# Mutations in a minibinder designed against the antiterminator Rof

Target, the transcriptional antiterminator Rof from a gammaproteobacterium: MGSEYESIDCSTYSEYELAIIWRQRLRLRWRDEDDLDHLEIVRPMDLETLRGEEFLIAQTASKERLRVRLDHILQAITLPEEAPENHSERHQ

Starting binder, a helical protein of 88 residues: MKEAIEVLLRMLKKFFGFSDEKLEKIKERLEEVIKEMSPEEKKSFIKAAAEMAKVLKKLEKGESSKEVKEAFRSARRSFRPILIKVLA

Structure prediction before any mutation:
């Protein structure tokens, strides 16, 4: 049983678009199709509409493409812009 | 053209939450971008602003239907090239 898409509000949509334009990272929490929650830092790339459903296109830290229906996003927090070489020297 | 600029700034204030100080700087940048536009680009900008003005009027009345949201998305897509030039 699939869920019917519910359009998100215009303010939230605008926040995603601004993050794309300014190339900001998001701490994104979403629920996948198997009803499992995910939490990742992602870089939003685009907003897509397909058959009346809207999706966030983002890149994960591992450079994989993520596509999430907007109403399945549980939380998105815009992270501040980091200085050059901001991928931390956190080696094992 | 002044009317189109006001529509864009009004939309930015309402949905991007920019301060009046930030909006004044954006206005200056927008005016510079407009000077470099071709006649076709100016017509597209004015058309997008007219569509956004209609949507903003509905939103100010408190409408939140799926149709109003779709009109907002469509109008925003039309503004996207100018938003990139002005905000990025």
């Amino acid at each position: 049983m699939g869920s019917e898409y519910e359009s998100i509000d215009c303010s939230t949509y605008s926040e995603y678009e601004l993050a794309i334009i300014w190339r900001q990272r998001l701490r994104l929490r979403w629920r996948d199709e198997d009803d499992l929650d995910h939490l990742e830092i992602v870089r939003p790339m685009d907003l897509e509409t397909l058959r009346g459903e809207e999706f966030l296109i983002a890149q994960t830290a591992s450079k994989e493409r993520l596509r999430v229906r907007l109403d399945h996003i549980l939380q998105a927090i815009t992270l501040p812009e980091e200085a050059p070489e901001n991928h931390s020297e956190r080696h094992q | 053209m002044k009317e189109a600029i006001e529509v864009l700034l009004r939309m930015l204030k309402k949905f991007f939450g920019f301060s009046d100080e930030k909006l004044e700087k954006i206005k200056e940048r927008l005016e510079e971008v407009i000077k470099e536009m071709s006649p076709e680009e100016k017509k597209s900008f004015i058309k997008a602003a007219a569509e956004m003005a209609k949507v903003l009027k509905k939103l100010e009345k408190g409408e939140s239907s799926k149709e109003v949201k779709e009109a907002f998305r469509s109008a925003r897509r039309s503004f996207r090239p100018i938003l990139i030039k002005v905000l990025a």

The site on Rof centres on a helical stretch from Cys10 to Trp22, with the preceding loop (Ser7 to Asp9) and nearby strand residues, including Asp46 and Glu54. The starting binder faces it with helix 1, the following loop and helix 4. All structures and binding changes described here are computational predictions, not experimental observations. Each design mutates the current lead, initially the starting binder, and is compared with it.

## Design 1: Lys69 to Leu and Leu87 to Pro

Mutating binder Lys69 to Leu and Leu87 to Pro is predicted to destabilize the complex severely. In the lead, both residues lie in helix 4: Lys69 packs against Rof Ser7 and Ile8 and hydrogen bonds to the Ser7 backbone, while the Leu87 backbone bonds to Rof Trp22. The variant has no reliable docked structure. Leucine's side chain cannot donate a hydrogen bond and proline tends to disrupt helices, so either could be responsible.

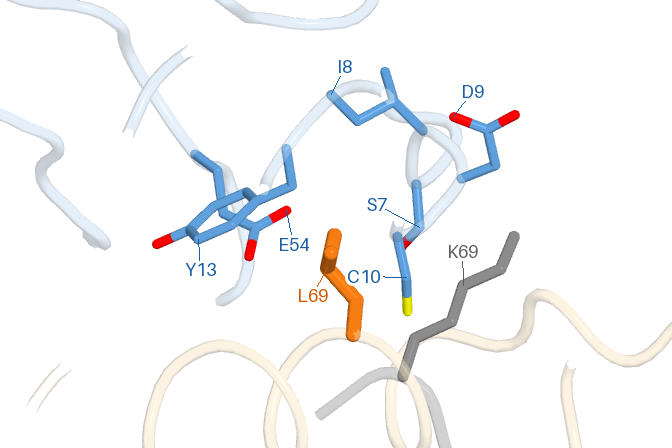
Lys69 to Leu near Rof Ser7, Ile8, Asp9 and Cys10, with the old side chain gray, the new one orange and target residues blue. Dashes in these pictures mark polar contacts in a single prediction; a bond that most other predictions lack is treated as absent in the text.

## Design 2: Lys22 to Met

With Lys22 to Met, predicted binding is essentially unchanged. This lysine in binder helix 2 only grazes Rof Trp22, and methionine makes no persistent target contact. A long, uncharged side chain appears tolerable here, but the lead keeps its lysine.

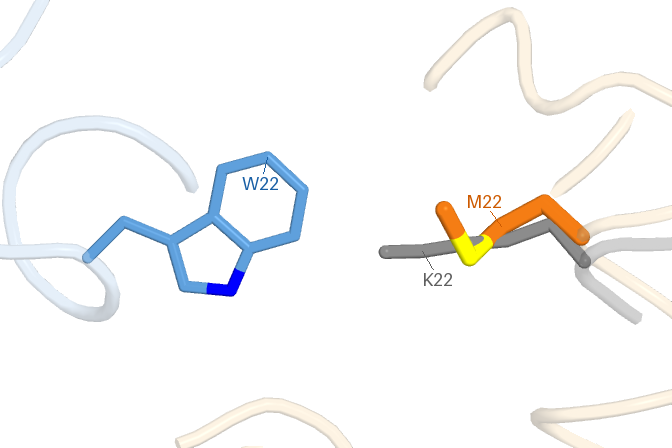
Lys22 to Met in the binder, beside Rof Trp22.

## Design 3: Phe18 to Tyr and Lys66 to Val

The variant carrying Phe18 to Tyr and Lys66 to Val is a much poorer predicted binder. Phe18, in the binder loop after helix 1, rests on Rof Leu18 and Trp22, and Lys66 in helix 4 brushes Rof Ser7. The mutant cannot be placed with confidence. A hydroxyl may be unwelcome against that hydrophobic patch, or branched valine may weaken the helix; the pair does not separate these possibilities.

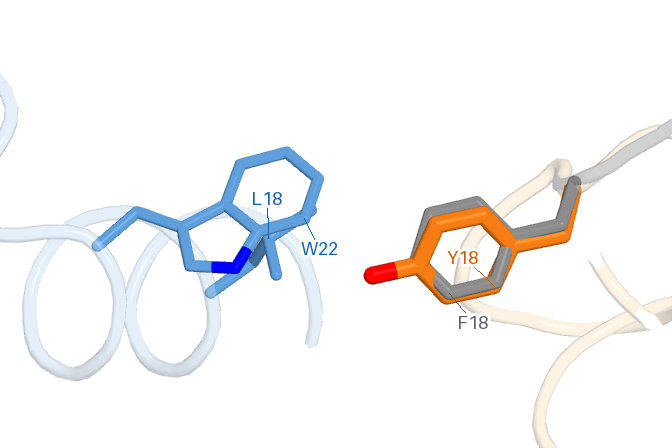
Phe18 to Tyr near Rof Leu18 and Trp22, with the variant overlaid on the earlier design's pose.

## Design 4: Arg73 to Trp

Arg73 to Trp weakens predicted binding. From binder helix 4, the arginine hydrogen bonds to the backbone of Rof Ile8, lies against Tyr13 and forms a salt bridge with Glu54. The tryptophan variant's position is uncertain. Its rigid, neutral ring cannot pair with the glutamate's charge, which may explain the decline.

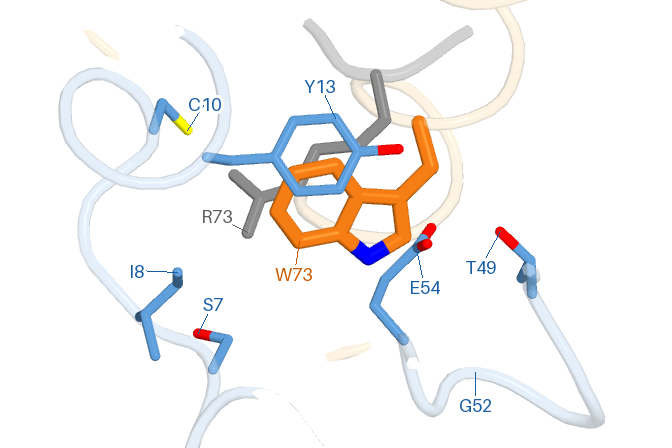
Arg73 to Trp among Rof residues including Ile8, Tyr13 and Glu54.

## Design 5: Phe18 to Ala and Phe72 to Trp

Predicted binding is far weaker when Phe18 to Ala is combined with Phe72 to Trp. Alanine removes the ring that covers Rof Leu18 and Trp22, while tryptophan enlarges the helix 4 side chain resting on Rof Cys10. No dependable binding arrangement emerges. Lost packing at binder position 18 and crowding at 72 are both plausible causes.

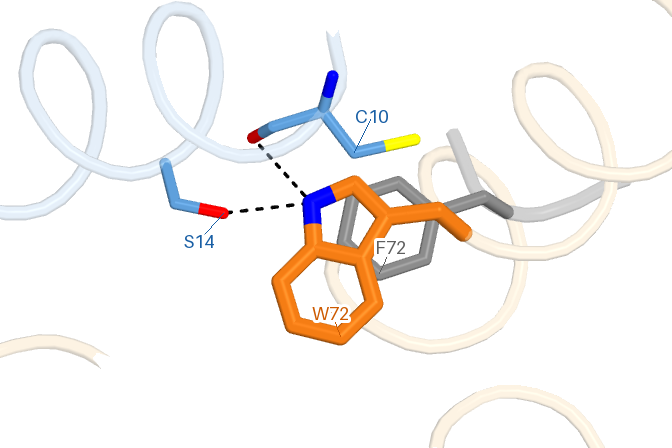
Phe72 to Trp beside Rof Cys10 and Ser14.

## Design 6: Leu83 to Met

Leu83 to Met is predicted to stabilize the complex. Near the end of binder helix 4, leucine scarcely reaches Rof Ile21, whereas methionine packs against it. The longer, more flexible side chain probably closes a gap while keeping the contact hydrophobic. This design becomes the current lead.

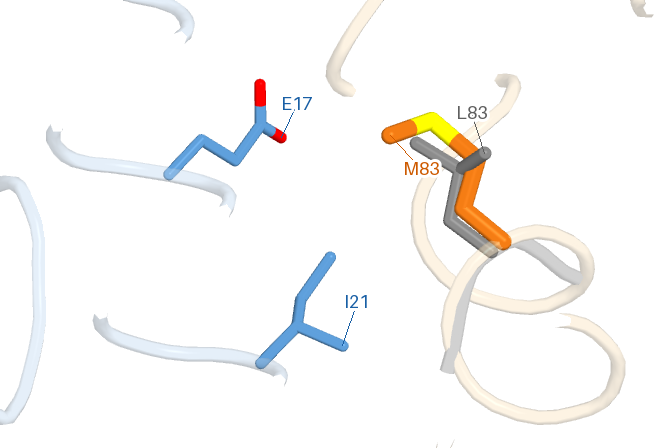
Leu83 to Met near Rof Glu17 and Ile21.

## Design 7: Lys69 to Ala

Lys69 to Ala gives a much poorer predicted binder. Alanine is too short to reproduce the lysine's packing on Rof Ser7 and Ile8 and has no amine to bond with the Ser7 backbone. The variant lacks a trustworthy pose. Because this mutation stands alone, it suggests that the lysine helps anchor the binder to the target loop.

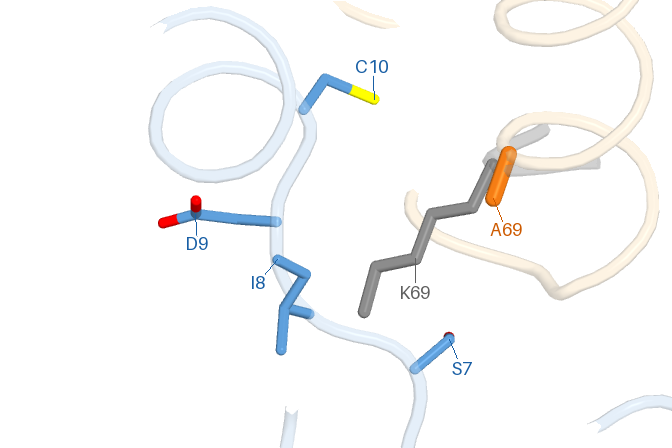
Lys69 to Ala near Rof Ser7 to Cys10, with the variant superimposed on the earlier design's pose.

## Design 8: Phe16 to Tyr and Ala88 to Asn

Predicted binding is stronger with Phe16 to Tyr and Ala88 to Asn. In binder helix 1, tyrosine preserves the phenylalanine's packing on Rof Ser14 and Leu18 and adds a hydrogen bond to the Ser14 backbone. At the binder's C terminus, alanine only skims Rof Ile21, whereas asparagine bonds to its backbone. Binder Arg76 and Arg80 also gain packing on Rof Glu17, and Arg80 on Ile21.

Both mutations seem to supply partners for accessible target backbone, although neither can be credited individually. They join Met83 in the current lead.

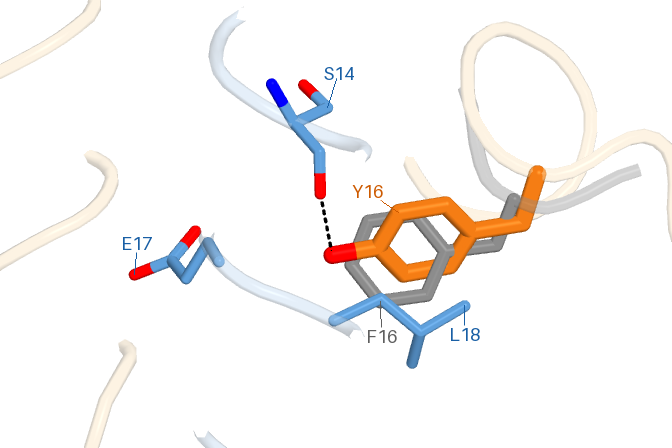
Phe16 to Tyr beside Rof Ser14, Glu17 and Leu18.

## Design 9: Lys69 to Tyr

Lys69 to Tyr is predicted to destabilize the complex greatly. The ring packs on Rof Ser7 and Cys10 but gives up the Ile8 contact and the bond to the Ser7 backbone. Elsewhere, binder Phe15 separates from Rof Ser14, and Arg80 from Ile21. Aromatic bulk appears to be no substitute for lysine's slender chain and charged tip.

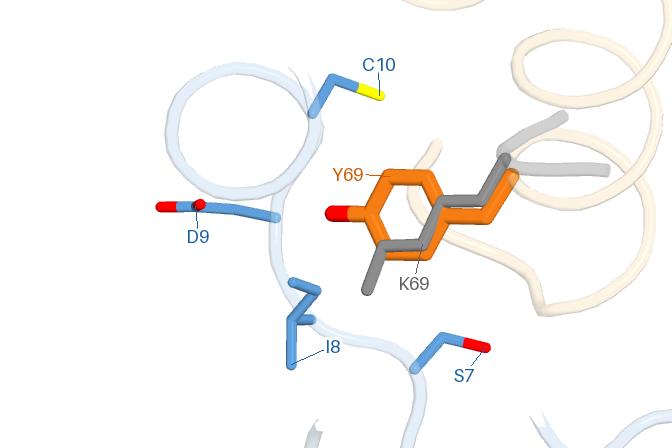
Lys69 to Tyr beside Rof Ser7, Ile8, Asp9 and Cys10.

## Design 10: Phe72 to Leu

Phe72 to Leu makes predicted binding much weaker. Leucine retains only a glancing contact with Rof Cys10, and binder Leu59 in helix 3 also leaves that residue. Binder Phe15 loses its packing on Rof Ser11 and Ser14. New hydrogen bonds, from the Phe15 backbone to Ser14 and from binder Tyr16 to Rof Glu17, do not compensate. A flat ring at position 72 may organize the surrounding packing in a way that leucine cannot.

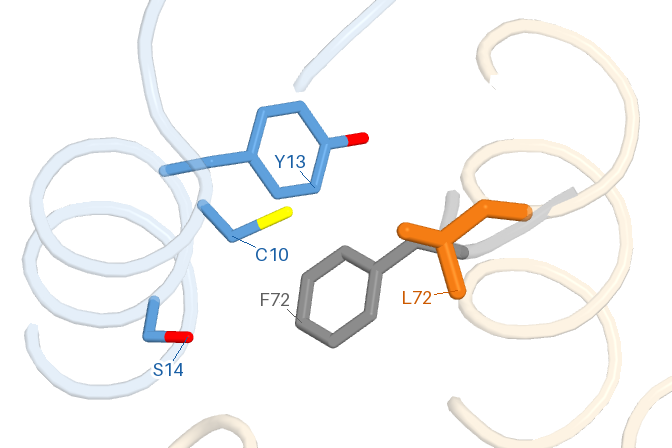
Phe72 to Leu near Rof Cys10, Tyr13 and Ser14.

## Design 11: Lys22 to Ala

The Lys22 to Ala variant is a far poorer predicted binder. It has no well-defined placement on the target, although the binder lysine only brushes Rof Trp22 in the lead. So marginal a contact does not explain so large a change.

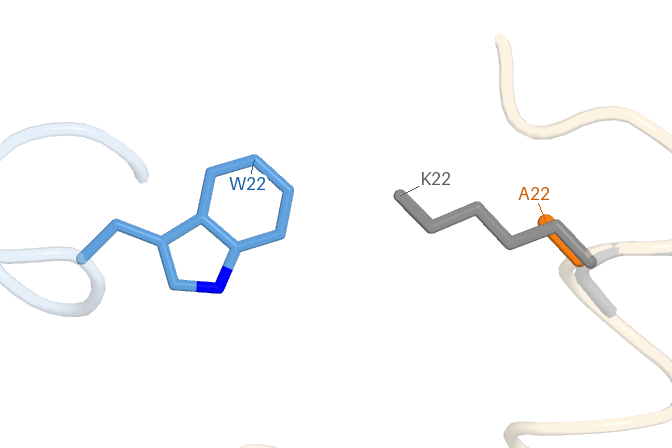
Lys22 to Ala near Rof Trp22, with the variant overlaid on the earlier design's pose.

## Design 12: Arg80 to Lys

Arg80 to Lys sharply weakens predicted binding. In binder helix 4, the arginine forms salt bridges with Rof Glu17 and Asp46 and packs on Glu17 and Ile21. Lysine keeps only the Asp46 bridge, and binder Phe15 and Arg76 lose their hold on Rof Ser14. Charge alone seems insufficient: arginine's broad guanidinium group can probably span the acidic residues where lysine's compact amine cannot.

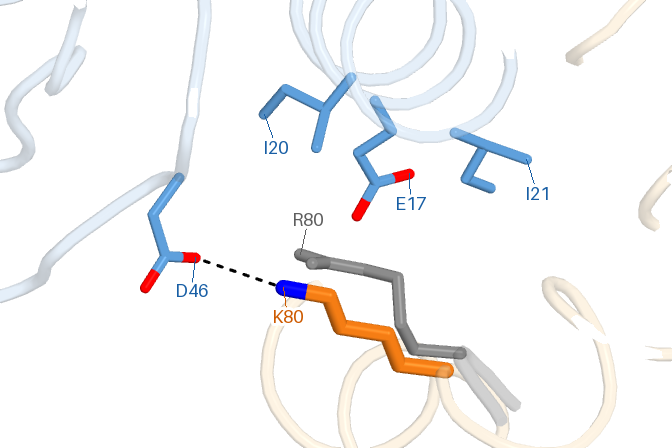
Arg80 to Lys among Rof Glu17, Ile20, Ile21 and Asp46.

## Design 13: Lys69 to Arg

Lys69 to Arg is predicted to destabilize the complex substantially. Arginine keeps the bond to the Rof Ser7 backbone and also bonds to the serine itself, while its packing shifts from Ser7 and Ile8 to Ile8 and Asp9. However, binder Phe15 and Arg76 disengage from Rof Ser14. The local contacts look favorable and do not explain the result, though the larger head group might displace the binder.

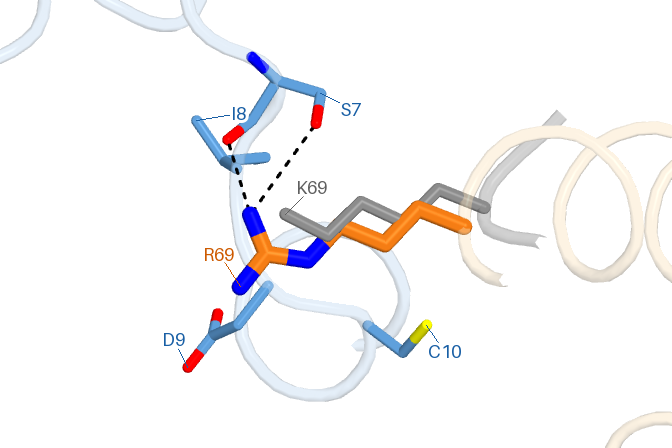
Lys69 to Arg alongside Rof Ser7, Ile8, Asp9 and Cys10.

## Design 14: Lys22 to Met

On the current lead, Lys22 to Met makes predicted binding far weaker. As in design 2, the faint contact with Rof Trp22 disappears, but here binder Phe15 and Arg76 also lose contact with Rof Ser14. The same losses accompany designs 12 and 13, so they may reflect a general shift in pose. The mutation was neutral in the starting binder, suggesting that its effect depends on the rest of the sequence, for reasons the local contacts leave unclear.

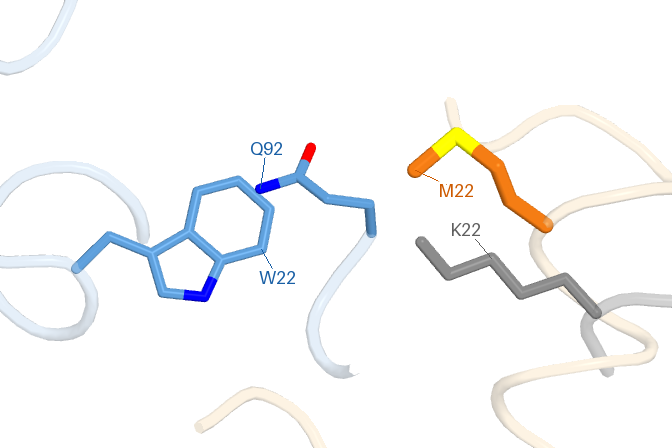
Lys22 to Met in the binder, with Rof Trp22 and Gln92.

## Design 15: Phe72 to His

Phe72 to His yields a better predicted binder. Histidine maintains the packing on Rof Cys10, extends it to Tyr13 and hydrogen bonds to Ser14, although binder Leu87 loses its packing on Rof Trp22. Unlike leucine, histidine preserves a flat ring, and its nitrogens probably suit this partly polar surface. The mutation is carried into the current lead.

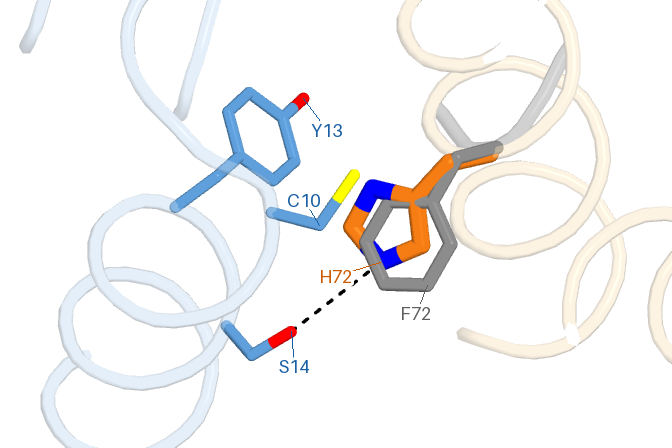
Phe72 to His beside Rof Cys10, Tyr13 and Ser14.

## Design 16: Arg73 to Pro

Arg73 to Pro is predicted to destabilize the complex severely. Proline cannot reproduce the arginine's bond to the Rof Ile8 backbone, its packing on Tyr13 and Glu54, or its salt bridge with Glu54, and no convincing pose is found. As with tryptophan, losing these interactions is a likely cause, and proline may additionally distort helix 4.

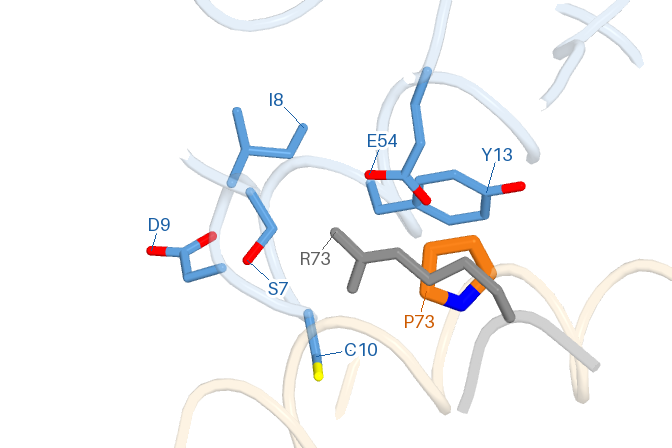
Arg73 to Pro near Rof Ile8, Tyr13 and Glu54, with the variant superimposed on the earlier design's pose.

## The design combining Phe16 to Tyr, Phe72 to His, Leu83 to Met and Ala88 to Asn

Design 15 is the best overall, with a confidently modelled interface and far stronger predicted binding than the starting binder.

Final sequence: MKEAIEVLLRMLKKFYGFSDEKLEKIKERLEEVIKEMSPEEKKSFIKAAAEMAKVLKKLEKGESSKEVKEAHRSARRSFRPIMIKVLN

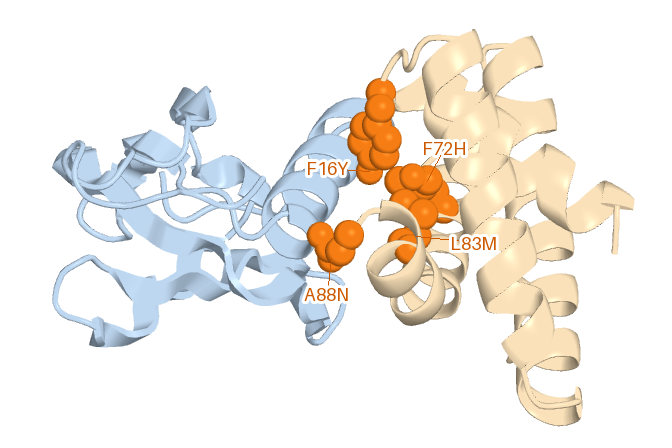
The final complex, with Rof pale blue, the binder pale orange and side chains that differ from the start as orange spheres.

## What the predictions favor against Rof

The predictions favor a helix that presents specific basic side chains to Rof: lysine at binder position 69 for the Ser7 loop, arginine at 73 for the Ile8 backbone and Glu54, and arginine at 80 for Glu17 and Asp46. Binder Arg76 and Arg77, never mutated, add salt bridges to Rof Glu17 and Asp46, respectively.

Along the target helix, the preferred pattern is close packing with well-placed hydrogen bonds. Binder position 72 favors histidine's small polar ring against Rof Cys10, Tyr13 and Ser14, and position 83 favors methionine's reach toward Ile21. Binder Tyr16 and Asn88, favored as a pair, bond to the target backbone. Binder Phe15 and Leu59 cover Rof Cys10, Ile84 and Leu87 meet Ile21, and Phe18 rests on Trp22.

The predictions argue against interchanging lysine and arginine at positions 69 and 80, removing the charge at 69 or 73, using leucine at 72, and placing proline in helix 4. They also favor retaining Lys22 despite its marginal contact and, less certainly, Phe18, which was changed only alongside other mutations.